# Changes to a minibinder against a streptococcal core-binding domain protein

The target is a core-binding (CB) domain-containing protein from Streptococcus.

Target sequence: MSLYITQRGGKKGKWSYRITDKKGNYITSKSGFKTKKEAEIEGLTQEIKLHQGKVIDKNISLFQLWEKWYHLKIIPLNKMESTQNKHRLRGKFIQKYFGDSPAISITSSQYQAFINKYAETNCHDNVSRLNAEIRSVLIFARQDKLSIDLFTEGVVLSGRESPKSKNERYIHSLEDY

Starting binder sequence: NSSSEQRAFMKTVRRIMRLFIRLFRLLLDDDDDDDDDDADSGITLADVRPMFRSFLREVASNLSQ

Structure prediction before any mutation:
């Protein structure tokens, strides 16, 4: 990638930056900066962000991928605290089970065992949500150029049957008195 | 080819490091030519430090293999 800083309209004109790939193809630009310094700061920051997806650690763990995905894709959504806590608990379970093992080394059999372990203490809906979250993480990793199998495909989801409704179950219990 | 992959990784690391060095030099330059700036970038040292720490962590994780 290359960063270009230009001024339009002579010495009193506004500044802009443009970022291109190695082949010269347009990636992004921004204009209207009052000073060259401002354009350079924002241009460099943007170029660094674009490069961060190219620094791929081939030994990156599934938890580290989940952390990157969470900070980049989920935190900016400003979800309710209860939703954020659910994500953190999923991340904690991923970390506890897989540790530092490279995400690219995870097989479908290992992932099935992971899901089965989670299902021992979680209802089917929670198991399904965890699987969907990990699939999103793997898709994110592929978009960052990590060659990783979608080992979530073909998994059999188990788990205790969820209550049909918290209110339904509670109300029926009281009515039976 | 792991040797080719390591060379490409280190080339990318060096490129990103140079970008961070240039960025830190601009942010730490207390030259106040633009002291009446309402329309500055809004990017500060506090925004960039976490980015640099994250980058260093990724590099260290890769090298600790």
């Amino acid at each position: 990638m290359s960063l270009y800083i230009t001024q339009r309209g002579g010495k009193k004109g506004k500044w802009s930056y443009r970022i291109t790939d190695k082949k010269g193809n347009y990636i992004t630009s921004k204009s209207g900066f009052k000073t060259k310094k401002e354009a350079e700061i924002e241009g460099l920051t943007q170029e660094i962000k674009l490069h961060q997806g190219k620094v791929i650690d081939k030994n990156i763990s599934l938890f580290q991928l989940w952390e990157k995905w969470y900070h980049l894709k989920i935190i900016p959504l400003n979800k309710m605290e209860s939703t954020q806590n659910k994500h953190r608990l999923r991340g904690k379970f991923i970390q506890k089970y897989f540790g530092d093992s490279p995400a690219i080394s995870i097989t479908s059999s290992q992932y099935q065992a992971f899901i089965n372990k989670y299902a021992e203490t979680n209802c089917h809906d929670n198991v399904s949500r965890l699987n969907a979250e990990i699939r999103s993480v793997l898709i994110f990793a592929r978009q960052d150029k990590l060659s990783i199998d979608l080992f979530t495909e073909g998994v059999v989801l188990s788990g205790r049957e969820s209550p049909k409704s918290k209110n339904e179950r509670y109300i029926h219990s009281l009515e039976d008195y | 080819n792991s040797s080719s992959e390591q060379r490409a990784f280190m080339k990318t690391v060096r490129r990103i490091m140079r970008l961070f060095i240039r960025l830190f030099r601009l942010l730490l330059d207390d030259d106040d030519d633009d002291d009446d700036d309402d329309a500055d970038s809004g990017i500060t040292l506090a925004d960039v430090r976490p980015m640099f720490r994250s980058f260093l962590r990724e590099v260290a994780s890769n090298l600790s293999q």

Every structure here, and every gain, loss or lack of change in binding, is a computational estimate rather than a measurement.

Trial 1. Given Leu23Pro, the binder is predicted to bind far worse than the starting design, our template. Leu23, in the binder's first helix, rests against the target's Ile41, Leu44 and Ile48. With proline, the binder cannot be placed reliably, probably because proline both disrupts the helix and covers less of that hydrophobic patch.

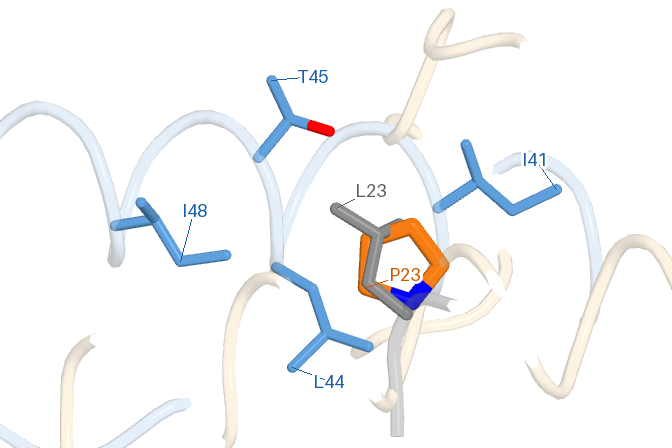
Leu23Pro laid onto the template's pose, with the old side chain gray, the new one orange, and target Ile41, Leu44, Thr45 and Ile48 blue. Here and below, any dashes link polar atoms that lie close in one sampled model; the text counts only contacts that most of the models share.

Trial 2. The Ile43Val variant, modelled with the target, seems to bind no differently. From the binder's loop, Ile43 reaches the target's Ile41, Glu42 and Thr45. Valine, one carbon shorter, lets go of Thr45 at no apparent cost. The template keeps isoleucine.

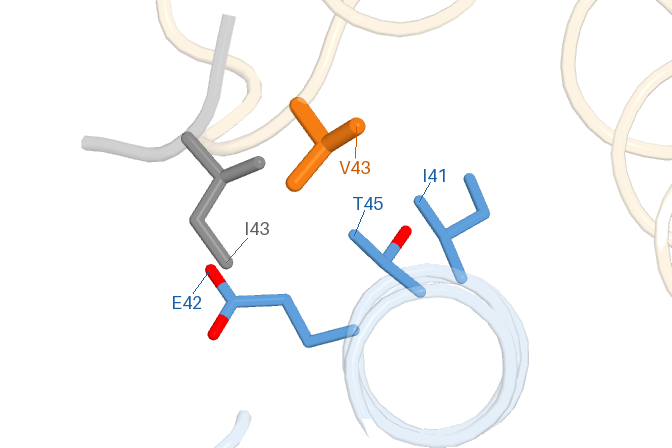
Ile43Val beside target Ile41, Glu42 and Thr45.

Trial 3. Arg15His + Asp37Leu is neutral for predicted affinity. In the first helix, Arg15 forms a salt bridge with target Glu47, hydrogen-bonds to the backbone of target Met1 and leans on target His51. Histidine still lies against His51 and hydrogen-bonds to both it and Glu47. In the loop, Leu37 gives up a salt bridge to target Lys34. Elsewhere, binder Thr12 meets target Val55, and binder Asp38 approaches the similarly charged target Glu38. These effects may offset one another, and neither change is kept.

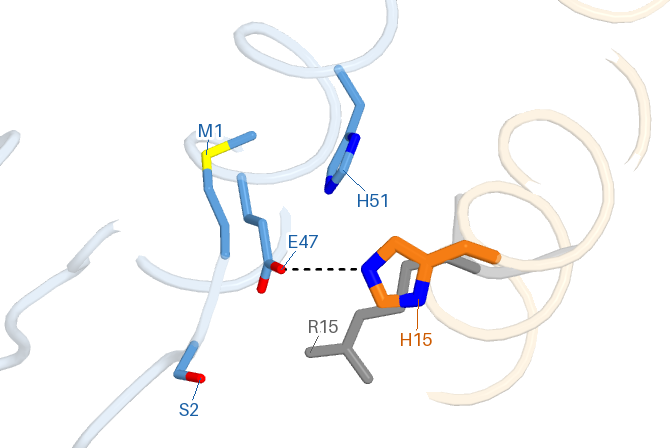
Arg15His near target Met1, Ser2, Glu47 and His51.

Trial 4. With Asp29Ala + Ser61His applied, binding is expected to stay about the same. Loop residue 29 only grazes target Lys37 in either form, and residue 61, in the binder's second helix, has no lasting contact before or after. The template stands.

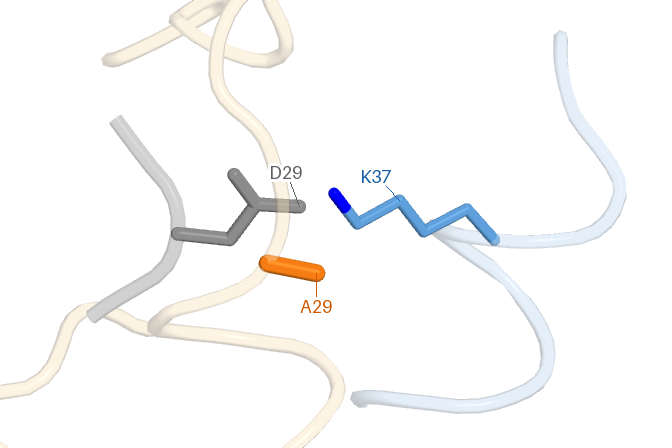
Asp29Ala beside target Lys37.

Trial 5. For Arg15Ile, the computed verdict is stronger binding. Isoleucine gives up arginine's polar links to target Met1 and Glu47 but stays against His51, while the binder's neighbouring Ile16 picks up target Gln52. Since histidine's hydrogen bonds brought no evident gain in trial 3, I suspect this spot favors compact nonpolar packing over polar pairing. This variant becomes the template.

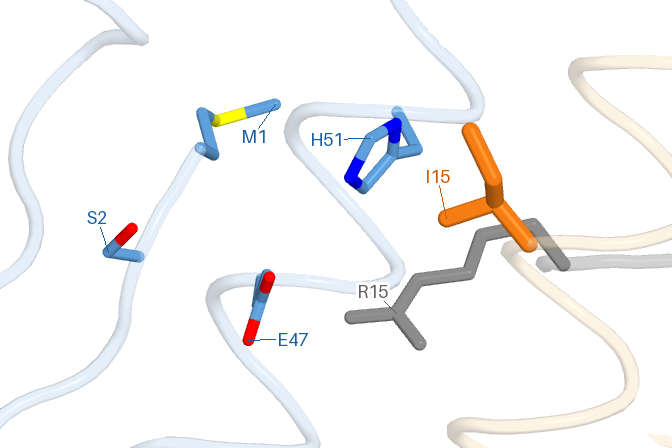
Arg15Ile near target Met1, Ser2, Glu47 and His51.

Trial 6. With Ser4Ala + Ile43Thr, the modelled binder holds the target about as firmly. Residue 4, early in the first helix, stays off the interface. Thr43 still touches target Ile41, and trades packing against Glu42 and Thr45 for hydrogen bonds to Glu42. It looks like an even exchange, and neither change is carried forward.

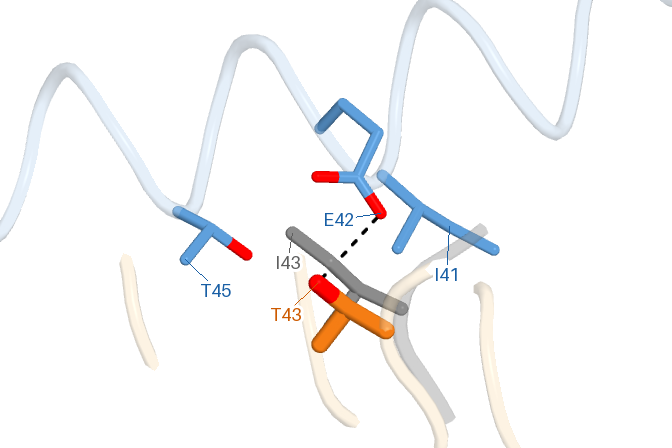
Ile43Thr by target Ile41, Glu42 and Thr45, with the old binder laid onto the new pose.

Trial 7. If the binder is given Asn1Pro + Leu23Gln, it is expected to bind far worse. In the template, Asn1 has no stable partner, whereas Leu23 lies against target Ile41 and Leu44. The variant yields no dependable complex and is dropped. A polar amide on that hydrophobic patch is the likelier culprit, though this trial alone cannot separate the two changes.

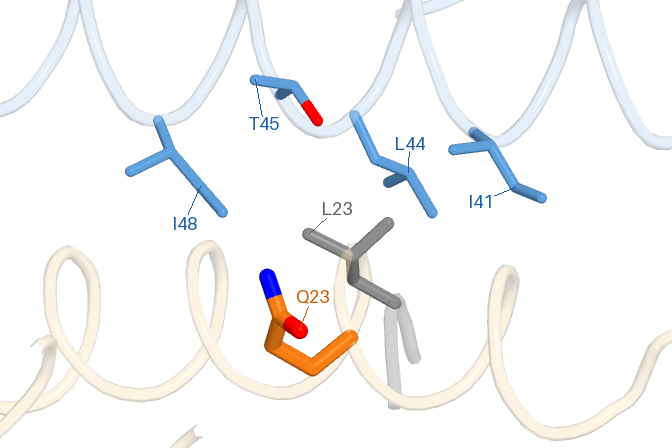
Leu23Gln laid onto the template's pose, with target Ile41, Leu44, Thr45 and Ile48.

Trial 8. Modelled on its own, Asn1Pro seems to make no difference to binding and is not kept. Neither residue at the binder's N-terminus engages the target. That points to Leu23Gln as the cause of the previous loss. Glutamine is comfortable in helices, so position 23 appears to need hydrophobic bulk as well as a sound backbone.

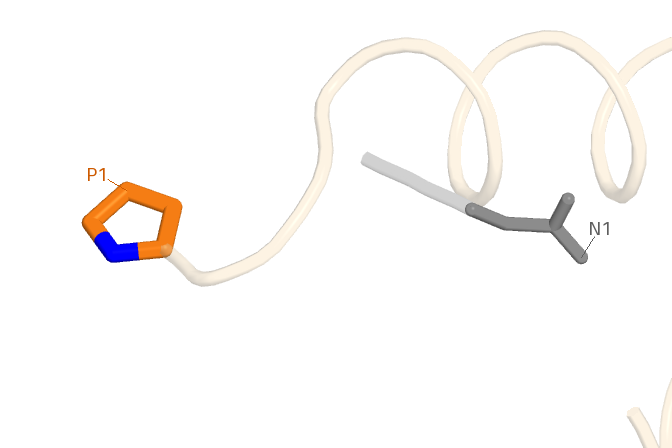
Asn1Pro, with the old binder laid onto the new pose and no target residue near enough to draw.

Trial 9. Ser54Phe + Glu58Asp enhances predicted affinity. Neither original residue, both in the second helix, has a steady hold on the target. Now Phe54 settles against target Glu67, Lys68, His71 and Leu72, while Asp58 touches target Ile56 and forms a salt bridge with Lys68. The pose shifts: binder Thr12, Ile16 and Pro50 gain target Lys54, Val55 and Leu72, respectively, and Ile16 leaves Gln52. An aromatic ring with a charge pair one turn away plausibly anchors this helix, though the trial cannot divide the credit. Both changes enter the template.

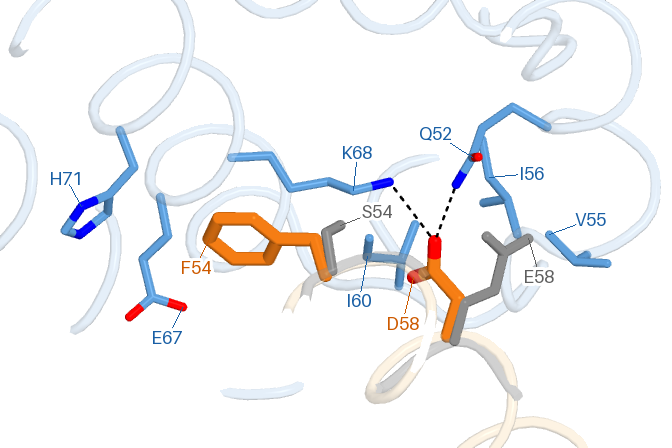
Ser54Phe + Glu58Asp among target residues including Ile56, Glu67, Lys68 and His71, with the old binder laid onto the new pose.

Trial 10. With Asp30Thr + Ser41Leu applied, computed binding is maintained. Neither loop position engages the target before or after, so the added leucine finds no target surface to cover. Binder Arg57 loses a hydrogen bond to the backbone of target Gln64, without evident penalty. The template is unchanged.

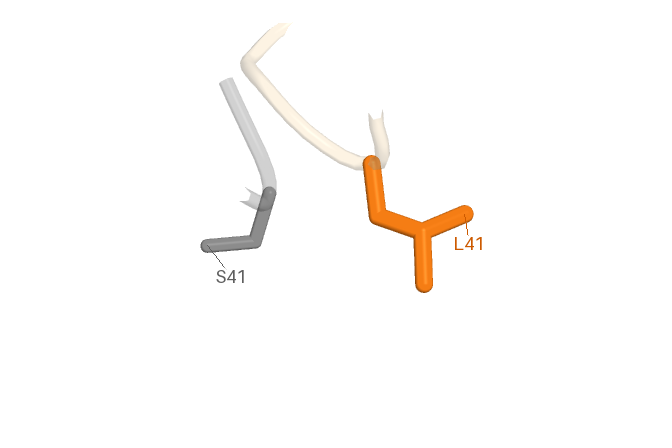
Ser41Leu, with no target residue near enough to draw.

Trial 11. The prediction for Phe9Tyr is a less stable complex. Both rings, in the first helix, rest on target Val55. With tyrosine, however, binder Thr12, Ile16 and Pro50 lose target Lys54, Val55 and Leu72, while Ile16 regains Gln52 and binder Met51 meets target Lys49. The added hydroxyl may nudge the binder out of its seating, although the local contact does not show why. Phe9 stays.

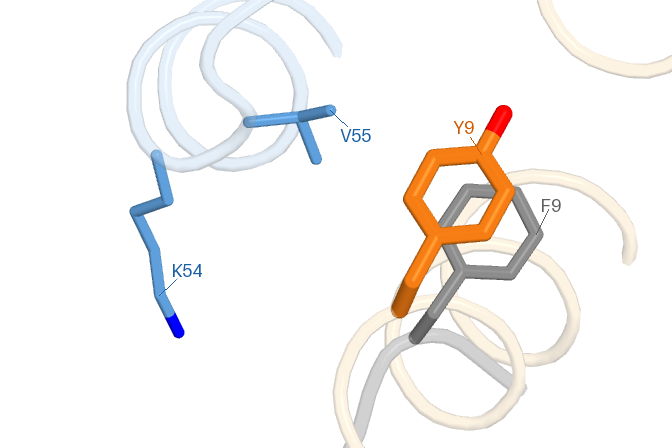
Phe9Tyr beside target Lys54 and Val55.

Trial 12. With Phe54Ser + Ser61Arg, the binder is predicted to hold the target less firmly. Ser54 abandons the ring's contacts with target Glu67, Lys68, His71 and Leu72. Binder residue 61 moves from target Asp57 to a salt bridge with Asp100. Binder Thr12, Pro50 and Phe55 also lose their packing, while Ile16 and Met51 pick up target Gln52 and Lys49. The new contacts apparently fail to cover the losses, and the pair is dropped.

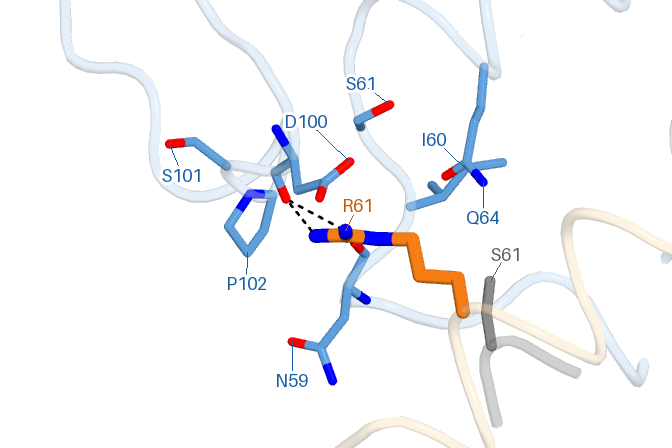
Ser61Arg on the binder, near target residues including Asn59, Ile60, Gln64 and Asp100.

Trial 13. Given Asp30Thr + Asp47Gln, the binder is expected to bind much as before. Loop residue 30 again has no partner. Asp47, in the second helix, only brushes target Leu72 and Pro76, and glutamine brushes just Leu72. Neither change is adopted.

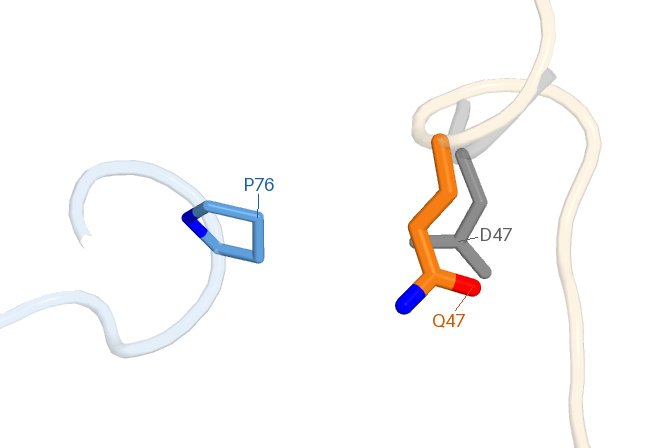
Asp47Gln, from the paired variant, near target Pro76.

Trial 14. The single Asp47Gln variant, modelled in the complex, seems about equal to the template as a binder. Again the faint contact with target Pro76 goes and the one with Leu72 remains. The previous result is therefore unlikely to hide two opposing effects, and Asp47 stays.

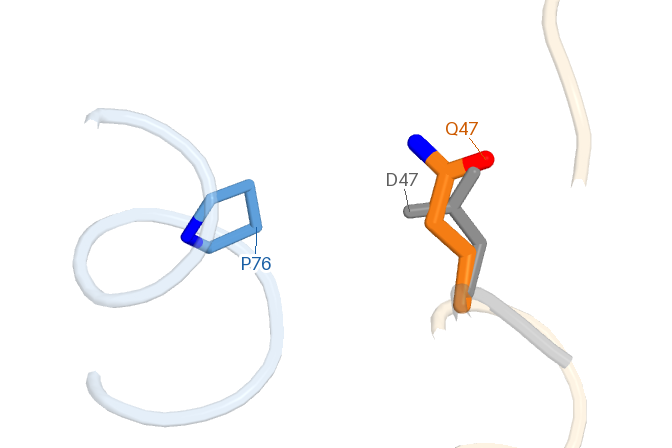
Asp47Gln alone, near target Pro76.

Trial 15. Phe54Ser by itself reduces predicted affinity. Serine cannot span the surface formed by target Glu67, Lys68, His71 and Leu72, and binder Thr12, Pro50 and Phe55 come away from target Lys54, Leu72 and Val55. Asp58 is still present, so this isolates a contribution from the ring, which seems to help seat both helices. Its removal could also account for trial 12. The template keeps Phe54.

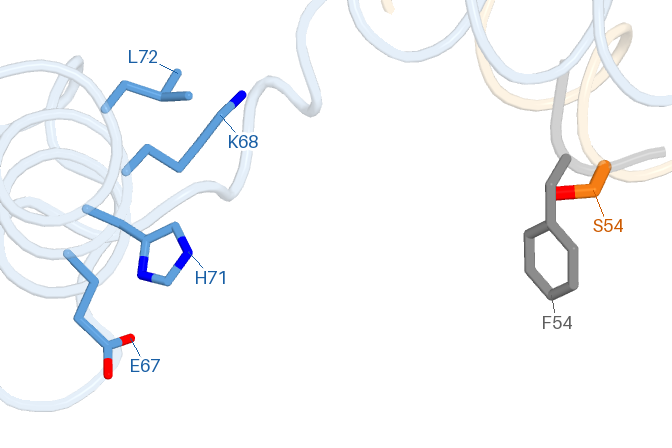
Phe54Ser facing target Glu67, Lys68, His71 and Leu72.

Trial 16. With Met51Arg + Ser61Arg applied, modelled binding is reduced. Met51, in the second helix, lies against target Thr45; arginine instead reaches Leu72 and brings its positive charge close to target Lys49. Arg61 keeps the contact with target Asp57 and adds packing and a hydrogen bond to Gln64. Meanwhile binder Asp58 nears the like charge of target Asp57, Thr12 leaves target Lys54, and Ile16 and Phe55 leave target Val55, with Ile16 turning to Gln52. Repulsion at position 51 is a reasonable suspect, but neither change is tested alone. Both are dropped.

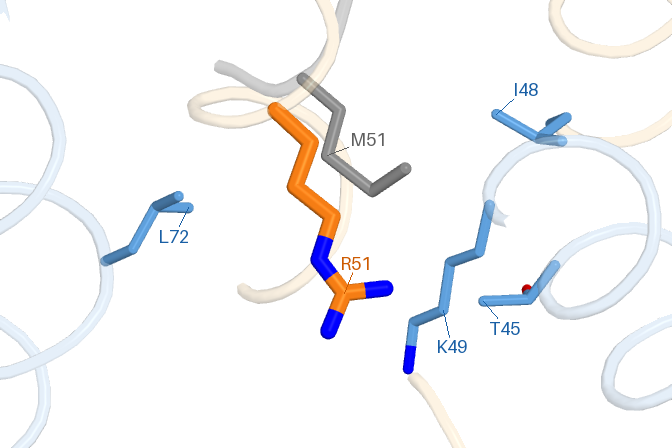
Met51Arg among target Thr45, Ile48, Lys49 and Leu72.

Trial 17. For Ile43Val on the present template, the computed verdict is neutral. This time valine keeps all of isoleucine's partners, target Ile41, Glu42 and Thr45. Binder Asp31 gains a salt bridge to target Lys37, and binder Asn62 stops packing against target Asp57. As in trial 2, the smaller side chain seems adequate, but the template retains Ile43.

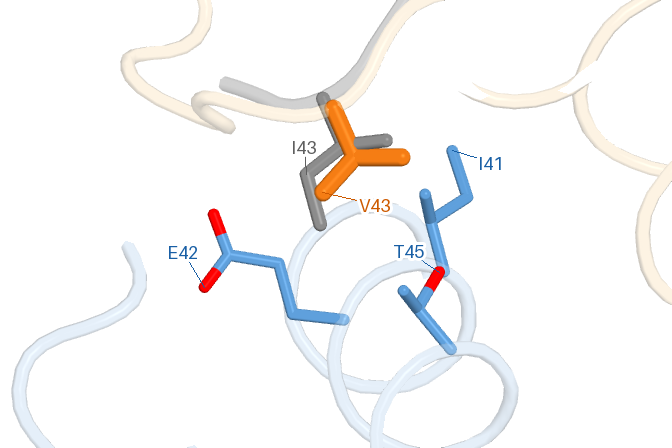
Ile43Val next to target Ile41, Glu42 and Thr45.

Trial 18. With Gln65Arg, the binder is predicted to hold the target about as firmly. Its C-terminal glutamine hydrogen-bonds to target Asp57; arginine makes a salt bridge there and also touches target Asn59. A charge pair at a chain end, probably mobile and well hydrated, may be worth little more than the bond it replaces. Gln65 stays.

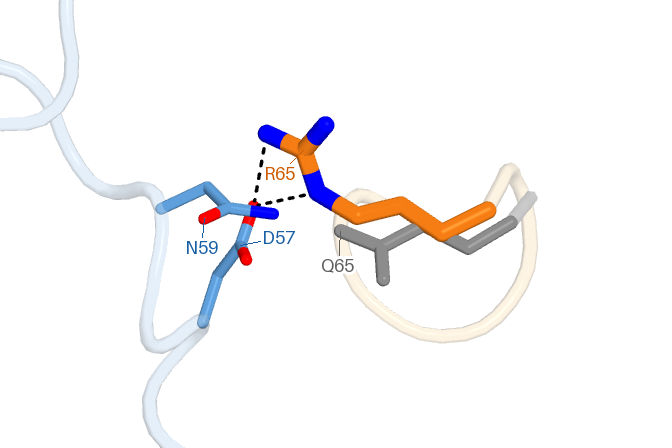
Gln65Arg beside target Asp57 and Asn59.

The best design overall is the template from trial 9, carrying Arg15Ile + Ser54Phe + Glu58Asp. It is predicted to bind far better than the starting design, and its interface is modelled with confidence.

Final binder sequence: NSSSEQRAFMKTVRIIMRLFIRLFRLLLDDDDDDDDDDADSGITLADVRPMFRFFLRDVASNLSQ

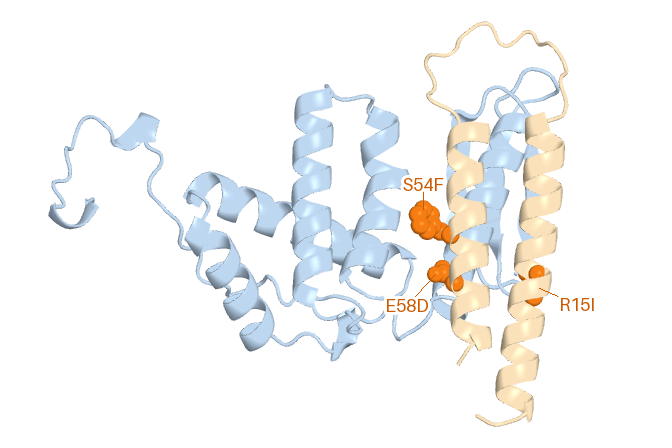
The whole final complex, with the target pale blue, the binder pale orange, and the side chains from Arg15Ile + Ser54Phe + Glu58Asp as orange spheres.

The predictions favor a binder that engages this target with both helices. The first needs a hydrophobic face, with Leu19, Phe20, Leu23, Leu26 and Leu27 along the target's Ile41, Leu44 and Ile48, and Phe9, Ile15 and Ile16 over its His51 and Val55. Leucine is strongly favored over proline or glutamine at 23, isoleucine over arginine at 15, and phenylalanine over tyrosine at 9.

On the second helix, the predictions favor a large hydrophobic ring at 54, against target Glu67, Lys68, His71 and Leu72. Asp58 accompanies it with a salt bridge to Lys68, though its own contribution is untested. Binder position 43 accepts isoleucine, valine or threonine, and the changes tried at the chain ends and elsewhere in the loop make little computed difference.

The things to avoid, on these predictions, are a helix breaker or polar side chain at 23, an added hydroxyl at 9, a small polar residue at 54, and arginines at 51 and 61 together. An extra peripheral salt bridge is expected to offer less than keeping the nonpolar packing of both helices intact.